# Design review: a nanobody against a Hymenobacter carboxypeptidase regulatory-like domain

The target is a carboxypeptidase regulatory-like domain-containing protein from Hymenobacter, possibly represented here by a single domain. The binder is a 115-residue nanobody.

Target sequence: MLLSVAGFVSCNSERVTSSPSSLRGQEEVRFRAAPGSAPVLVGRVQVVDEAGRFPVAKALVSIDGQAHYTDAFGAYRVPVAPGKHQVVVEHTGMRPARTTVKVEPGDSVQVTFYLRHND

Starting nanobody: EVQLVESGGGLVQTGDSLRLSCAASGSNISNARLAWFRQAPGKQRELVARVFFADYEYYADFAKVRFTISRDTAKQTVYLQMSSLRPEDTAVYYCAVTIRGTLYWGQGTQVTVSS

Folding the sequences together gives this model.
Amino acid sequence: MLLSVAGFVSCNSERVTSSPSSLRGQEEVRFRAAPGSAPVLVGRVQVVDEAGRFPVAKALVSIDGQAHYTDAFGAYRVPVAPGKHQVVVEHTGMRPARTTVKVEPGDSVQVTFYLRHND
Amino acid sequence: EVQLVESGGGLVQTGDSLRLSCAASGSNISNARLAWFRQAPGKQRELVARVFFADYEYYADFAKVRFTISRDTAKQTVYLQMSSLRPEDTAVYYCAVTIRGTLYWGQGTQVTVSS
Repeated sequence: MLLSVAGFVSCNSERVTSSPSSLRGQEEVRFRAAPGSAPVLVGRVQVVDEAGRFPVAKALVSIDGQAHYTDAFGAYRVPVAPGKHQVVVEHTGMRPARTTVKVEPGDSVQVTFYLRHND
Repeated sequence: EVQLVESGGGLVQTGDSLRLSCAASGSNISNARLAWFRQAPGKQRELVARVFFADYEYYADFAKVRFTISRDTAKQTVYLQMSSLRPEDTAVYYCAVTIRGTLYWGQGTQVTVSS
């Protein structure tokens, strides 16, 4: 099942984005975790190329060295503890993306990655 | 020079199947990024299906169940298998390939689906 931003509790949400002018890198949005739920790292992996933006299915999303994979829509959702998390996103034929995501207590973070092909 | 020639379009009835072909010459498409686009009269060109590296496939919502993109590397040909065709699928269908970052287009083939 795809996880969308609309499915999260948005009360007291704070949006944090690194919105590149050419959609390179990643975008982050912070929001309040659901009551009684662990925080999550959630988002999508997309590739940006000459024909547009496309979801990347079966991308490896490594969070603190633990492997997770995007679904058919390029989506991932991983419960995490509060704190800093090392995220590495990889897929065959694409340049890896790496970032550190800080998750505040009581909050979750949506991170969408924009990958490039290895041309 | 890279050339793409689409074929297989035509007039069909609702519910029919049709296979479009796109013959490539002038370069090897075995590792190319592939796409099919379509453009209906008065509408913007829209993606139908895309394949990039390792045969990972993306389909537009309208195509996910009914259409299949593929390639035959021996024939250097890209296919779009269309099934359960509907009048809304009426459009000019374009093959596109990307080779080392350069996008090449075919001339298009008309598909018309009568009700």

The target site spans strands and loops. It includes an acidic patch (Asp49, Glu50, Asp119), nonpolar side chains (Val47, Phe54, Pro55, Val56, Met94) and polar ones (Lys58, His91, Thr92, His117). Numbering runs sequentially along each chain, without an antibody scheme.

All structures and outcomes here are computed from predicted interfaces, not measured. Each trial mutates the working design, meaning the best nanobody so far.

## The binder's CDR loops

Trial 1 makes A32S in CDR1 with R100S and L103R in CDR3. The starting nanobody has no reliable placement on the target, so the old residues have no assignable contacts. Given these mutations, the variant is expected to fall short of the working design in binding. Its placement is also uncertain, which leaves the result unexplained.

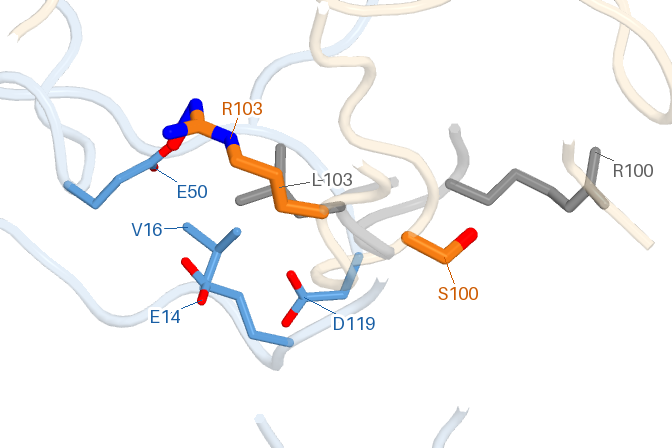
L103R and R100S near target Glu14, Val16, Glu50 and Asp119, with the old binder overlaid on the new pose; old side chains are gray, new ones orange and target residues blue. These views use one predicted model apiece and draw its polar contacts as dashes; the text counts only contacts that most of the models share.

Trial 2 combines R50L in CDR2 with T98S and G101D in CDR3, again with no known contacts to start from. With these mutations, predicted binding weakens. No dependable pose emerges. Losing a positive charge and adding a negative one could be unhelpful near an acidic patch, but no contacts support that guess.

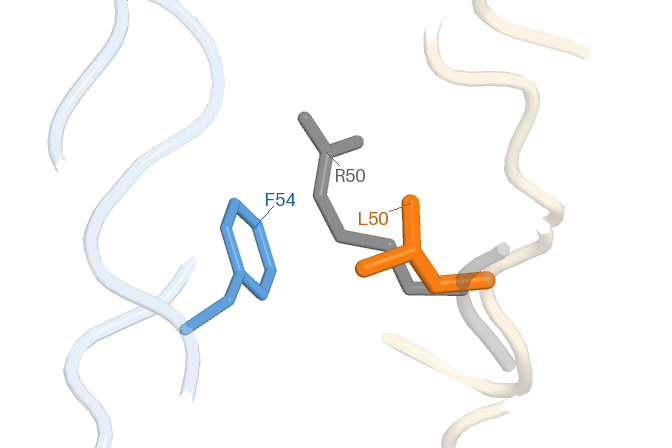
R50L near target Phe54, with the old binder overlaid on the new pose.

Trial 3 makes Y56Q alone, replacing a CDR2 tyrosine whose partners are unknown. Introducing it is predicted to raise binding to the target. The nanobody now takes a defined position, with its Gln56 hydrogen bonding to target His91. A flexible amide probably fits here more easily than a bulky ring. Y56Q enters the working design.

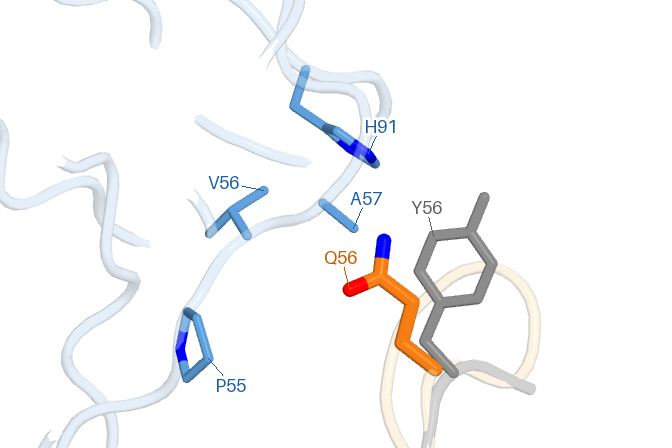
Y56Q beside target Pro55, Val56, Ala57 and His91, with the old binder overlaid on the new pose.

## The target's acidic patch and Phe54

Trial 4 makes R33N, Y58D and G101Y. In CDR1, binder Arg33 forms salt bridges with target Glu50 and Asp119 and rests against target His117. In CDR2, Tyr58 lies on target Phe54 and Pro55, while Gly101 in CDR3 only grazes target Asp119. The variant is predicted to bind far more loosely than the working design. It has no settled pose, plausibly because both charge pairing and aromatic packing are removed.

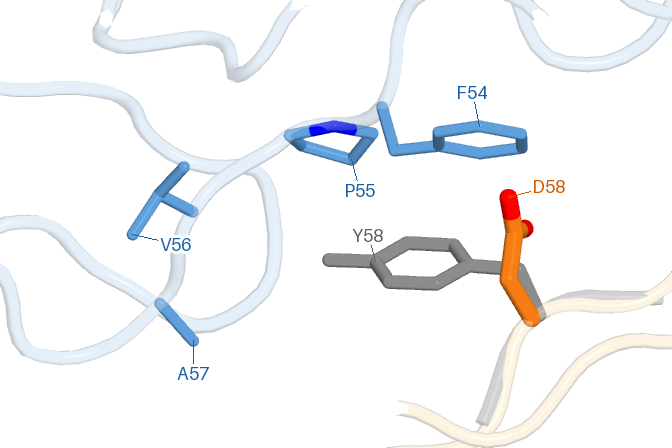
Y58D beside target Phe54 and Pro55, with the variant overlaid on the earlier pose.

Trial 5 makes R33V, F53D and Y58F. Besides binder Arg33 and Tyr58, this changes Phe53 in CDR2, which leans on target His91 and Thr92. In this variant, the modelled interaction is strongly disfavoured. The binder cannot be placed reliably. Y58F removes only a hydroxyl, so the lost arginine and added aspartate are likelier causes, though neither is isolated.

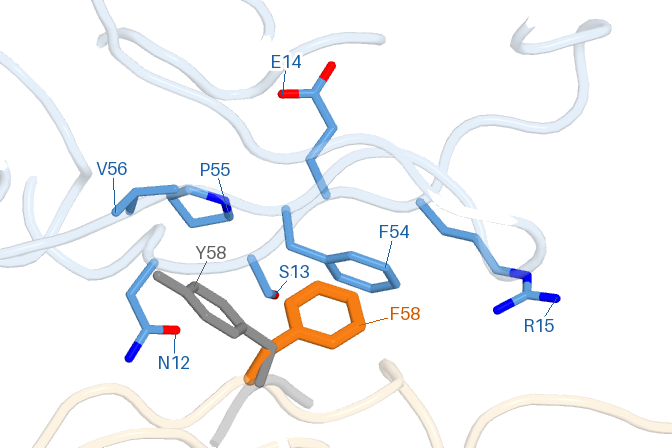
Y58F with target Phe54, Pro55, Val56 and the stretch from Asn12 to Arg15.

Trial 6 makes Q56L, Y58L and G101Q, at binder positions that touch target His91, the Phe54 and Pro55 pair, and Asp119, respectively. Relative to the working design, the computed interaction is much weaker. The pose becomes uncertain even with binder Arg33 present, so that charge appears insufficient by itself. Leucine offers neither the hydrogen bonding of glutamine nor the flat face of tyrosine.

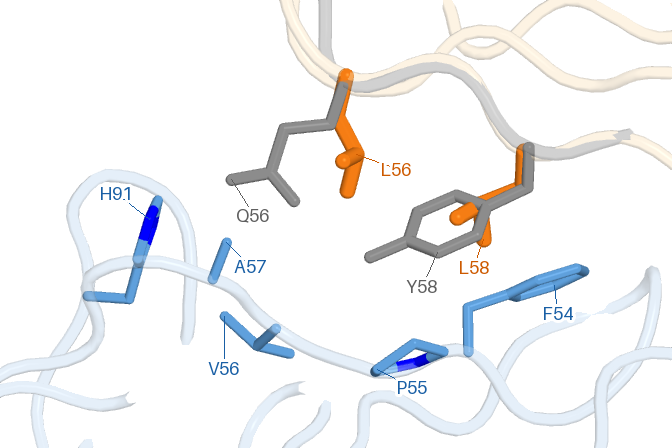
Y58L and Q56L near target Phe54, Pro55 and His91, with the variant overlaid on the earlier pose.

Trial 7 pairs R33A with Y58V, shortening the side chains that reach the target's acidic patch and Phe54. Given this pair, the variant is expected to fall far short of the working design. No clear binding position remains. At least one of these residues evidently matters, but their contributions cannot be separated.

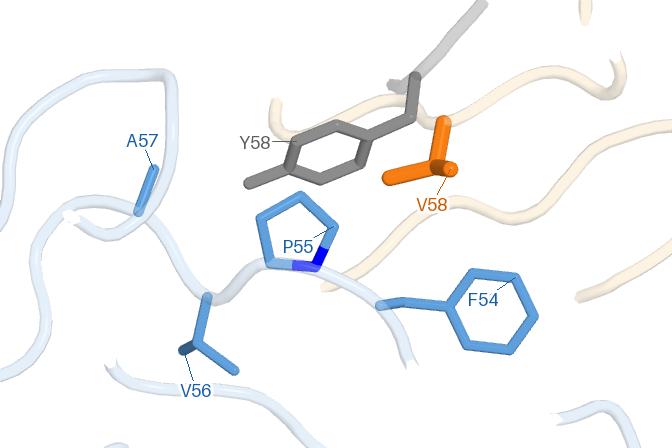
Y58V beside target Phe54, Pro55, Val56 and Ala57.

Trial 8 makes R33K, F52W and Y58K. Binder Arg33 and Tyr58 have the contacts already described, and Phe52 in CDR2 sits among target Val47, Phe54, Met94 and His117. With these mutations, predicted binding weakens sharply. The variant lacks a trustworthy pose despite keeping a positive charge at position 33. Tryptophan may be too large, and lysine may be a poor substitute for either arginine's broad charged group or tyrosine's ring.

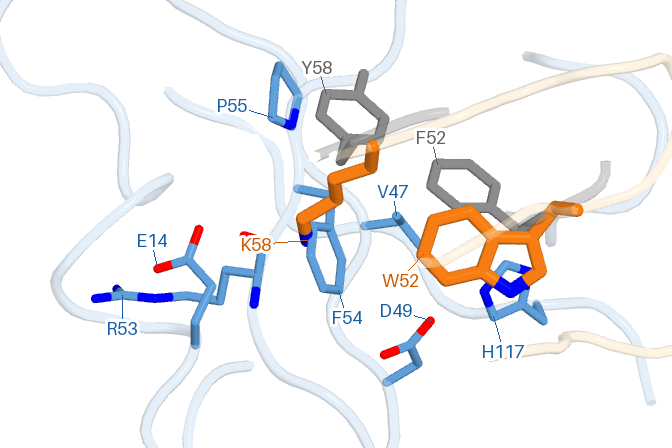
F52W and Y58K near target Val47, Phe54, Pro55 and His117, with the variant overlaid on the earlier pose.

## Around target His91

Trial 9 makes F53N and L103F. Binder Phe53 contacts target His91 and Thr92, and Leu103 in CDR3 touches target Glu50. Introducing the pair is expected to raise binding. The pose shifts, and binder Asn53 both touches and hydrogen bonds to target His91. Binder Phe103 stays against target Glu50, while binder Arg33 gains a salt bridge to target Asp49. Better polar pairing may explain the gain, though either mutation could be responsible. Both are carried forward.

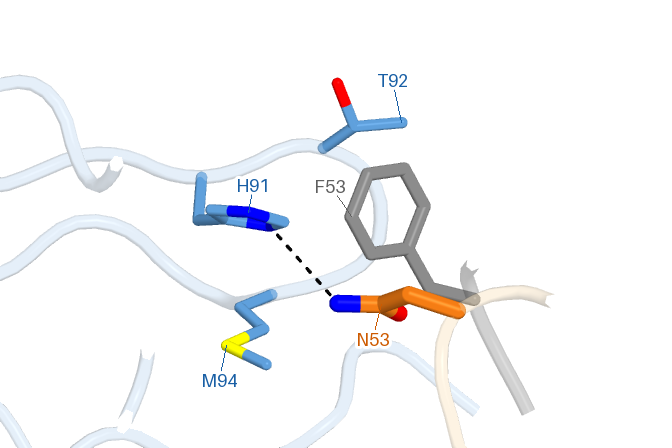
F53N beside target His91, Thr92 and Met94.

Trial 10 makes R33G, F52N and N53L. The old residues supply, in turn, salt bridges to the acidic patch, packing around target Val47 and Phe54, and a hydrogen bond to target His91. The variant is modelled as a much looser binder than the working design. Its position is unresolved, probably because each replacement discards the chemistry its predecessor uses.

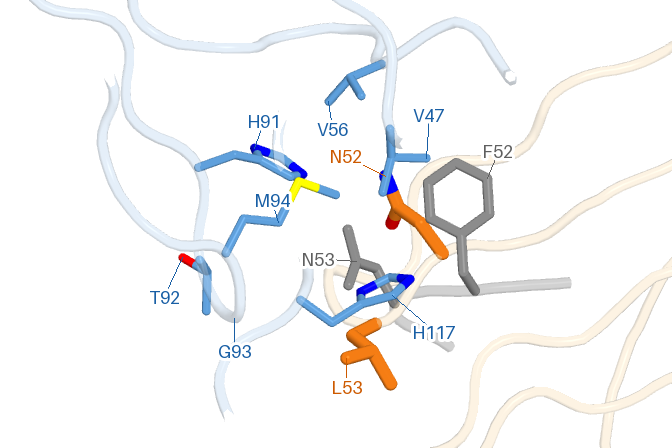
F52N and N53L near target Val47, His91, Thr92, Met94 and His117.

Trial 11 makes Q56Y, E57I and F103L. Binder Gln56 hydrogen bonds to target His91 and the backbone of target Ala57. Binder Glu57 has no lasting contact, and Phe103 lies against target Glu50. Under these mutations, the interaction is predicted to be disfavoured. In a shifted pose, binder Tyr56 bonds to the target's Pro55 backbone and touches its Val56 and His91, while binder Leu103 meets target Glu50 and Ala51. Binder Asn53 loses its bond to target His91, and binder Phe37 and Phe52 leave target Ala51 and Met94, respectively. The tyrosine may make its contacts at its neighbours' expense.

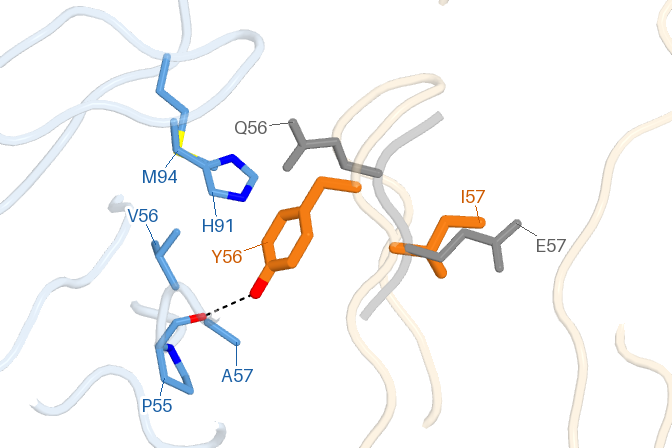
Q56Y and E57I near target Pro55, Val56, Ala57 and His91, with the old binder overlaid on the new pose.

Trial 12 makes F52L, Q56N and R100N. Binder Phe52 contacts target Val47, Phe54, Met94 and His117, binder Gln56 bonds to target Ala57 and His91, and Arg100 in CDR3 has no regular partner. Relative to the working design, the predicted interaction is stronger. Binder Leu52 retains target Phe54 and His117, Asn56 keeps the glutamine's hydrogen bonds while adding contact with target Val56, and Asn100 brushes target Asp119.

As the pose shifts, binder Asp55 forms a salt bridge with target Lys58, and binder Tyr58 bonds to the target's Pro55 backbone, although binder Phe37 and Asn53 lose some packing. Smaller side chains may let CDR2 seat better. All three mutations join the working design.

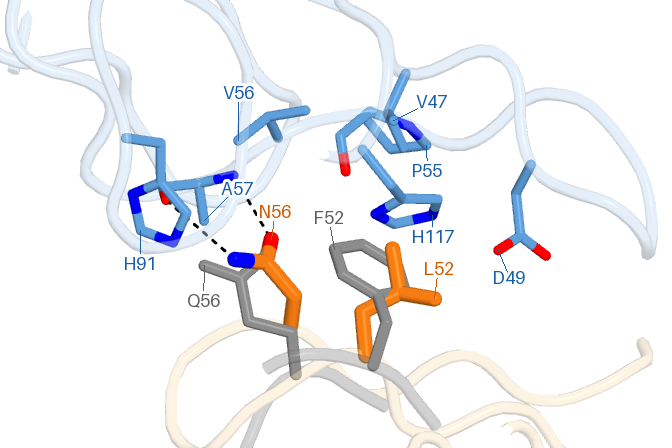
F52L and Q56N near target Val47, Val56, Ala57, His91 and His117.

## CDR2, from target Asp49 to Thr92

Trial 13 makes L34P, R50K and E57I. Binder Arg50 forms salt bridges with target Asp49 and Glu50 and touches target Ala51 and Phe54. Binder Leu34 and Glu57 make no consistent contact. Given these mutations, the variant is expected to surpass the working design in binding. Binder Lys50 keeps the salt bridges and lies along target Asp49, Glu50 and Ala51. Binder Leu52 gains target Val47 and Asp49, and Asn53 bonds to the target's Thr92 backbone.

In exchange, binder Asp55 loses its salt bridge, Asn56 its bond to target His91, and Tyr58 its bond to target Pro55. Binder Pro34 and Ile57 have no steady partners, so any effect of theirs is presumably indirect. This mixed exchange points to no single cause, and all three mutations are kept.

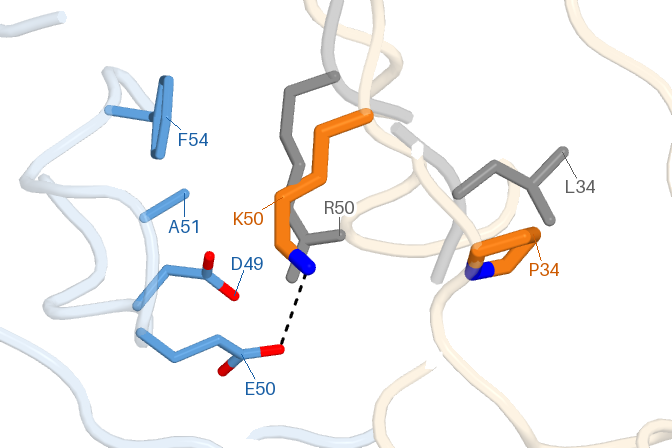
R50K and L34P with target Asp49, Glu50, Ala51 and Phe54.

Trial 14 makes N56M alone. Binder Asn56 nestles against target Val56 and Ala57 and hydrogen bonds to the latter's backbone. With methionine, predicted binding weakens greatly. Met56 reaches target Val56, His91 and Met94, but the backbone bond is gone and the pose moves. Binder Lys50 loses its packing on target Asp49 and Glu50 and its salt bridge to Glu50. The small amide therefore seems to hold CDR2 in a position that serves other residues too.

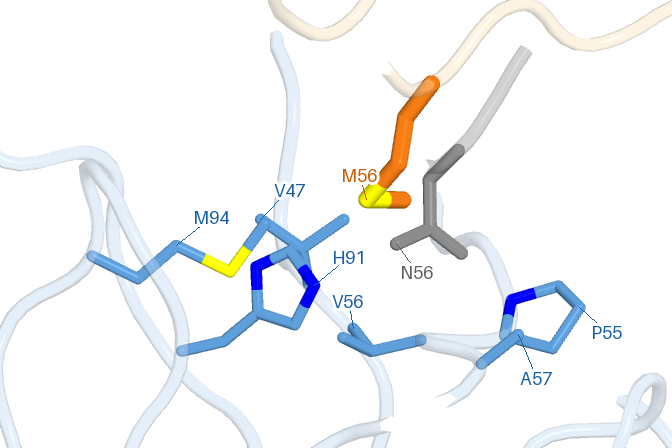
N56M among target Val56, Ala57, His91 and Met94.

Trial 15 makes N53L alone, replacing a residue that hydrogen bonds to the target's His91 and Thr92 backbone. Introducing leucine is predicted to lower binding steeply. The nanobody no longer has a convincing placement. Leucine is close to asparagine in size but its side chain cannot hydrogen bond, which suggests that this design depends on those bonds. Earlier designs hold a pose with phenylalanine here, so the need may vary with context.

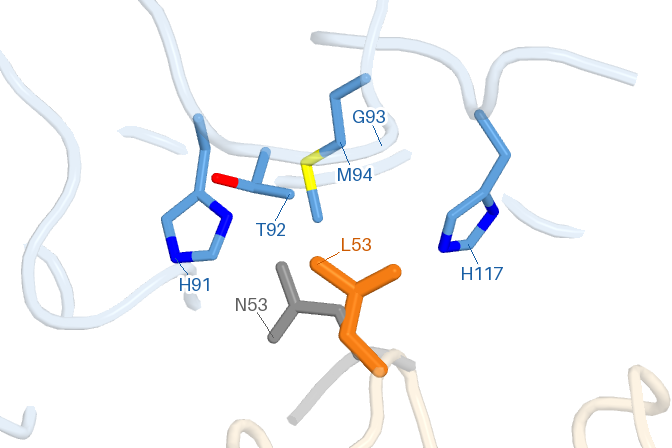
N53L beside target His91, Thr92, Gly93 and Met94.

## Target Glu50 and the surrounding surface

Trial 16 makes R33L and T98Q. Binder Arg33 now pairs with target Asp49, Glu50 and Asp119 and hydrogen bonds to target His117, while Thr98 in CDR3 hydrogen bonds to target Glu50. The variant is expected to bind far more loosely than the working design. Binder Leu33 touches only target His117, Gln98 skims target Asp49 and His117, and Lys50 gains target Phe54 but loses its salt bridge to target Glu50. Much of the acidic patch is left unpaired, the likely source of the loss.

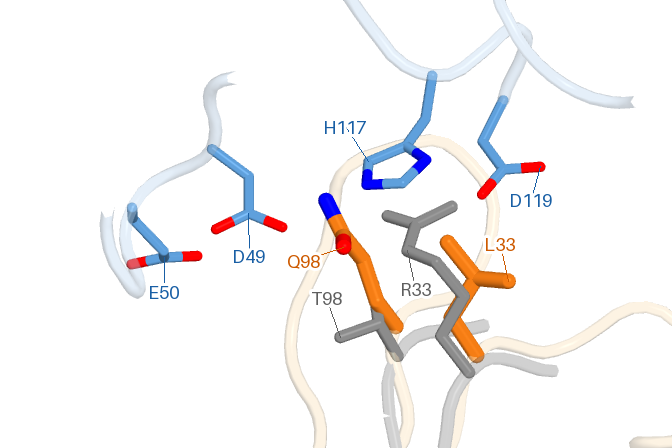
R33L and T98Q facing target Asp49, Glu50, His117 and Asp119.

Trial 17 makes L52K, N53H and T98R. Binder Leu52 lies against target Val47, Asp49 and Phe54, Asn53 bonds to target His91 and Thr92, and Thr98 bonds to target Glu50. In this variant, the computed interaction is heavily disfavoured. No reliable pose is found. Extra positive charge apparently does not help by default: lysine may put a charge against nonpolar surface, and the other replacements may crowd their partners.

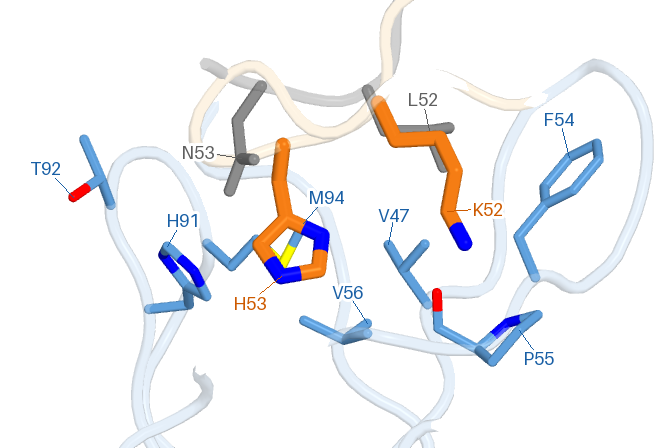
L52K and N53H near target Val47, Phe54, His91 and Thr92, with the variant overlaid on the earlier pose.

Trial 18 makes K50R and N56Y. Binder Lys50 pairs with target Asp49 and Glu50, and Asn56 bonds to the target's Ala57 backbone. Relative to the working design, the modelled interaction is much weaker. Binder Arg50 retains the salt bridges, while Tyr56 bonds to the target's Pro55 backbone instead. Binder Phe37 and Tyr58 gain packing, but Arg33 loses its salt bridge to target Asp49, and Leu52 and Asp55 lose packing. As in trial 11, tyrosine at position 56 may displace its neighbours, though K50R could share responsibility.

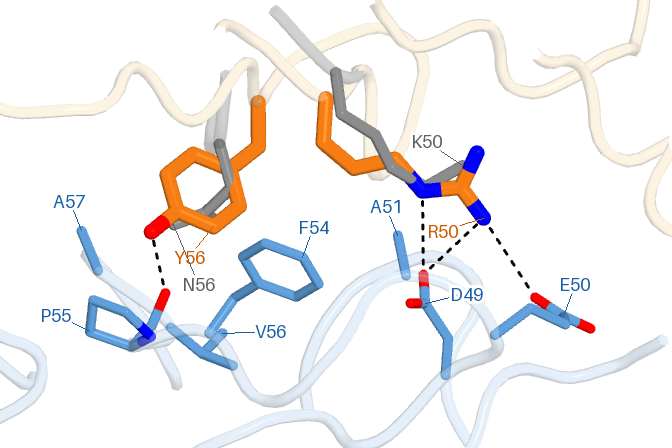
K50R and N56Y with target Asp49, Glu50, Phe54, Pro55 and Ala57.

Trial 19 makes L52F, D55F and N100Q. Binder Leu52 contacts target Val47, Asp49 and Phe54, Asp55 touches target Lys58 and hydrogen bonds to target His91, and Asn100 just reaches target Asp119. Given these mutations, the variant is expected to fall far below the working design in binding. Its placement is uncertain. Binder Phe52 is accommodated in earlier designs, which casts suspicion on D55F or on the combined bulk of the rings.

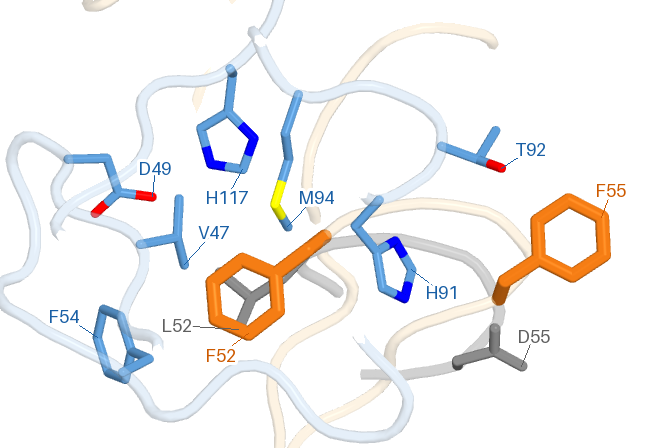
L52F and D55F near target Val47, Asp49, Phe54 and His91.

## The whole interface

The best design overall comes from trial 13 and carries L34P, R50K, F52L, F53N, Y56N, E57I, R100N and L103F relative to the start. It is predicted to bind far better than the starting nanobody, with a confidently modelled interface.

Final nanobody: EVQLVESGGGLVQTGDSLRLSCAASGSNISNARPAWFRQAPGKQRELVAKVLNADNIYYADFAKVRFTISRDTAKQTVYLQMSSLRPEDTAVYYCAVTINGTFYWGQGTQVTVSS

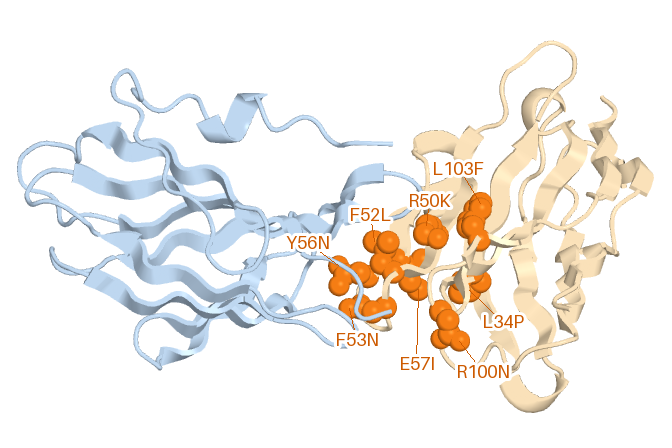
The whole final complex, with the target pale blue, the binder pale orange and side chains that differ from the start as orange spheres.

The predictions favour well-placed positive charge against the target's acidic patch. Binder Arg33 pairs with target Asp49, Glu50 and Asp119, binder Lys50 with target Asp49 and Glu50, and binder Thr98 and Phe103 also meet target Glu50. Every variant lacking Arg33 fares much worse, although each carries other mutations.

Around target Val47 and Phe54, they favour nonpolar side chains: binder Leu52 reaches both, while Tyr58 and framework Leu47 cover target Phe54. Beside target Ala57, His91 and Thr92, they favour short side chains that hydrogen bond, namely binder Asn53, Asp55 and Asn56. The asparagines have the firmest support, since replacing either alone with a nonpolar residue causes a large predicted loss.

The predictions argue against bulky or nonpolar residues at binder positions 53 and 56. On the weaker evidence of combined mutations, they also argue against replacing binder Arg33, Asp55, Tyr58 or Thr98, and against polar, charged or oversized residues at position 52.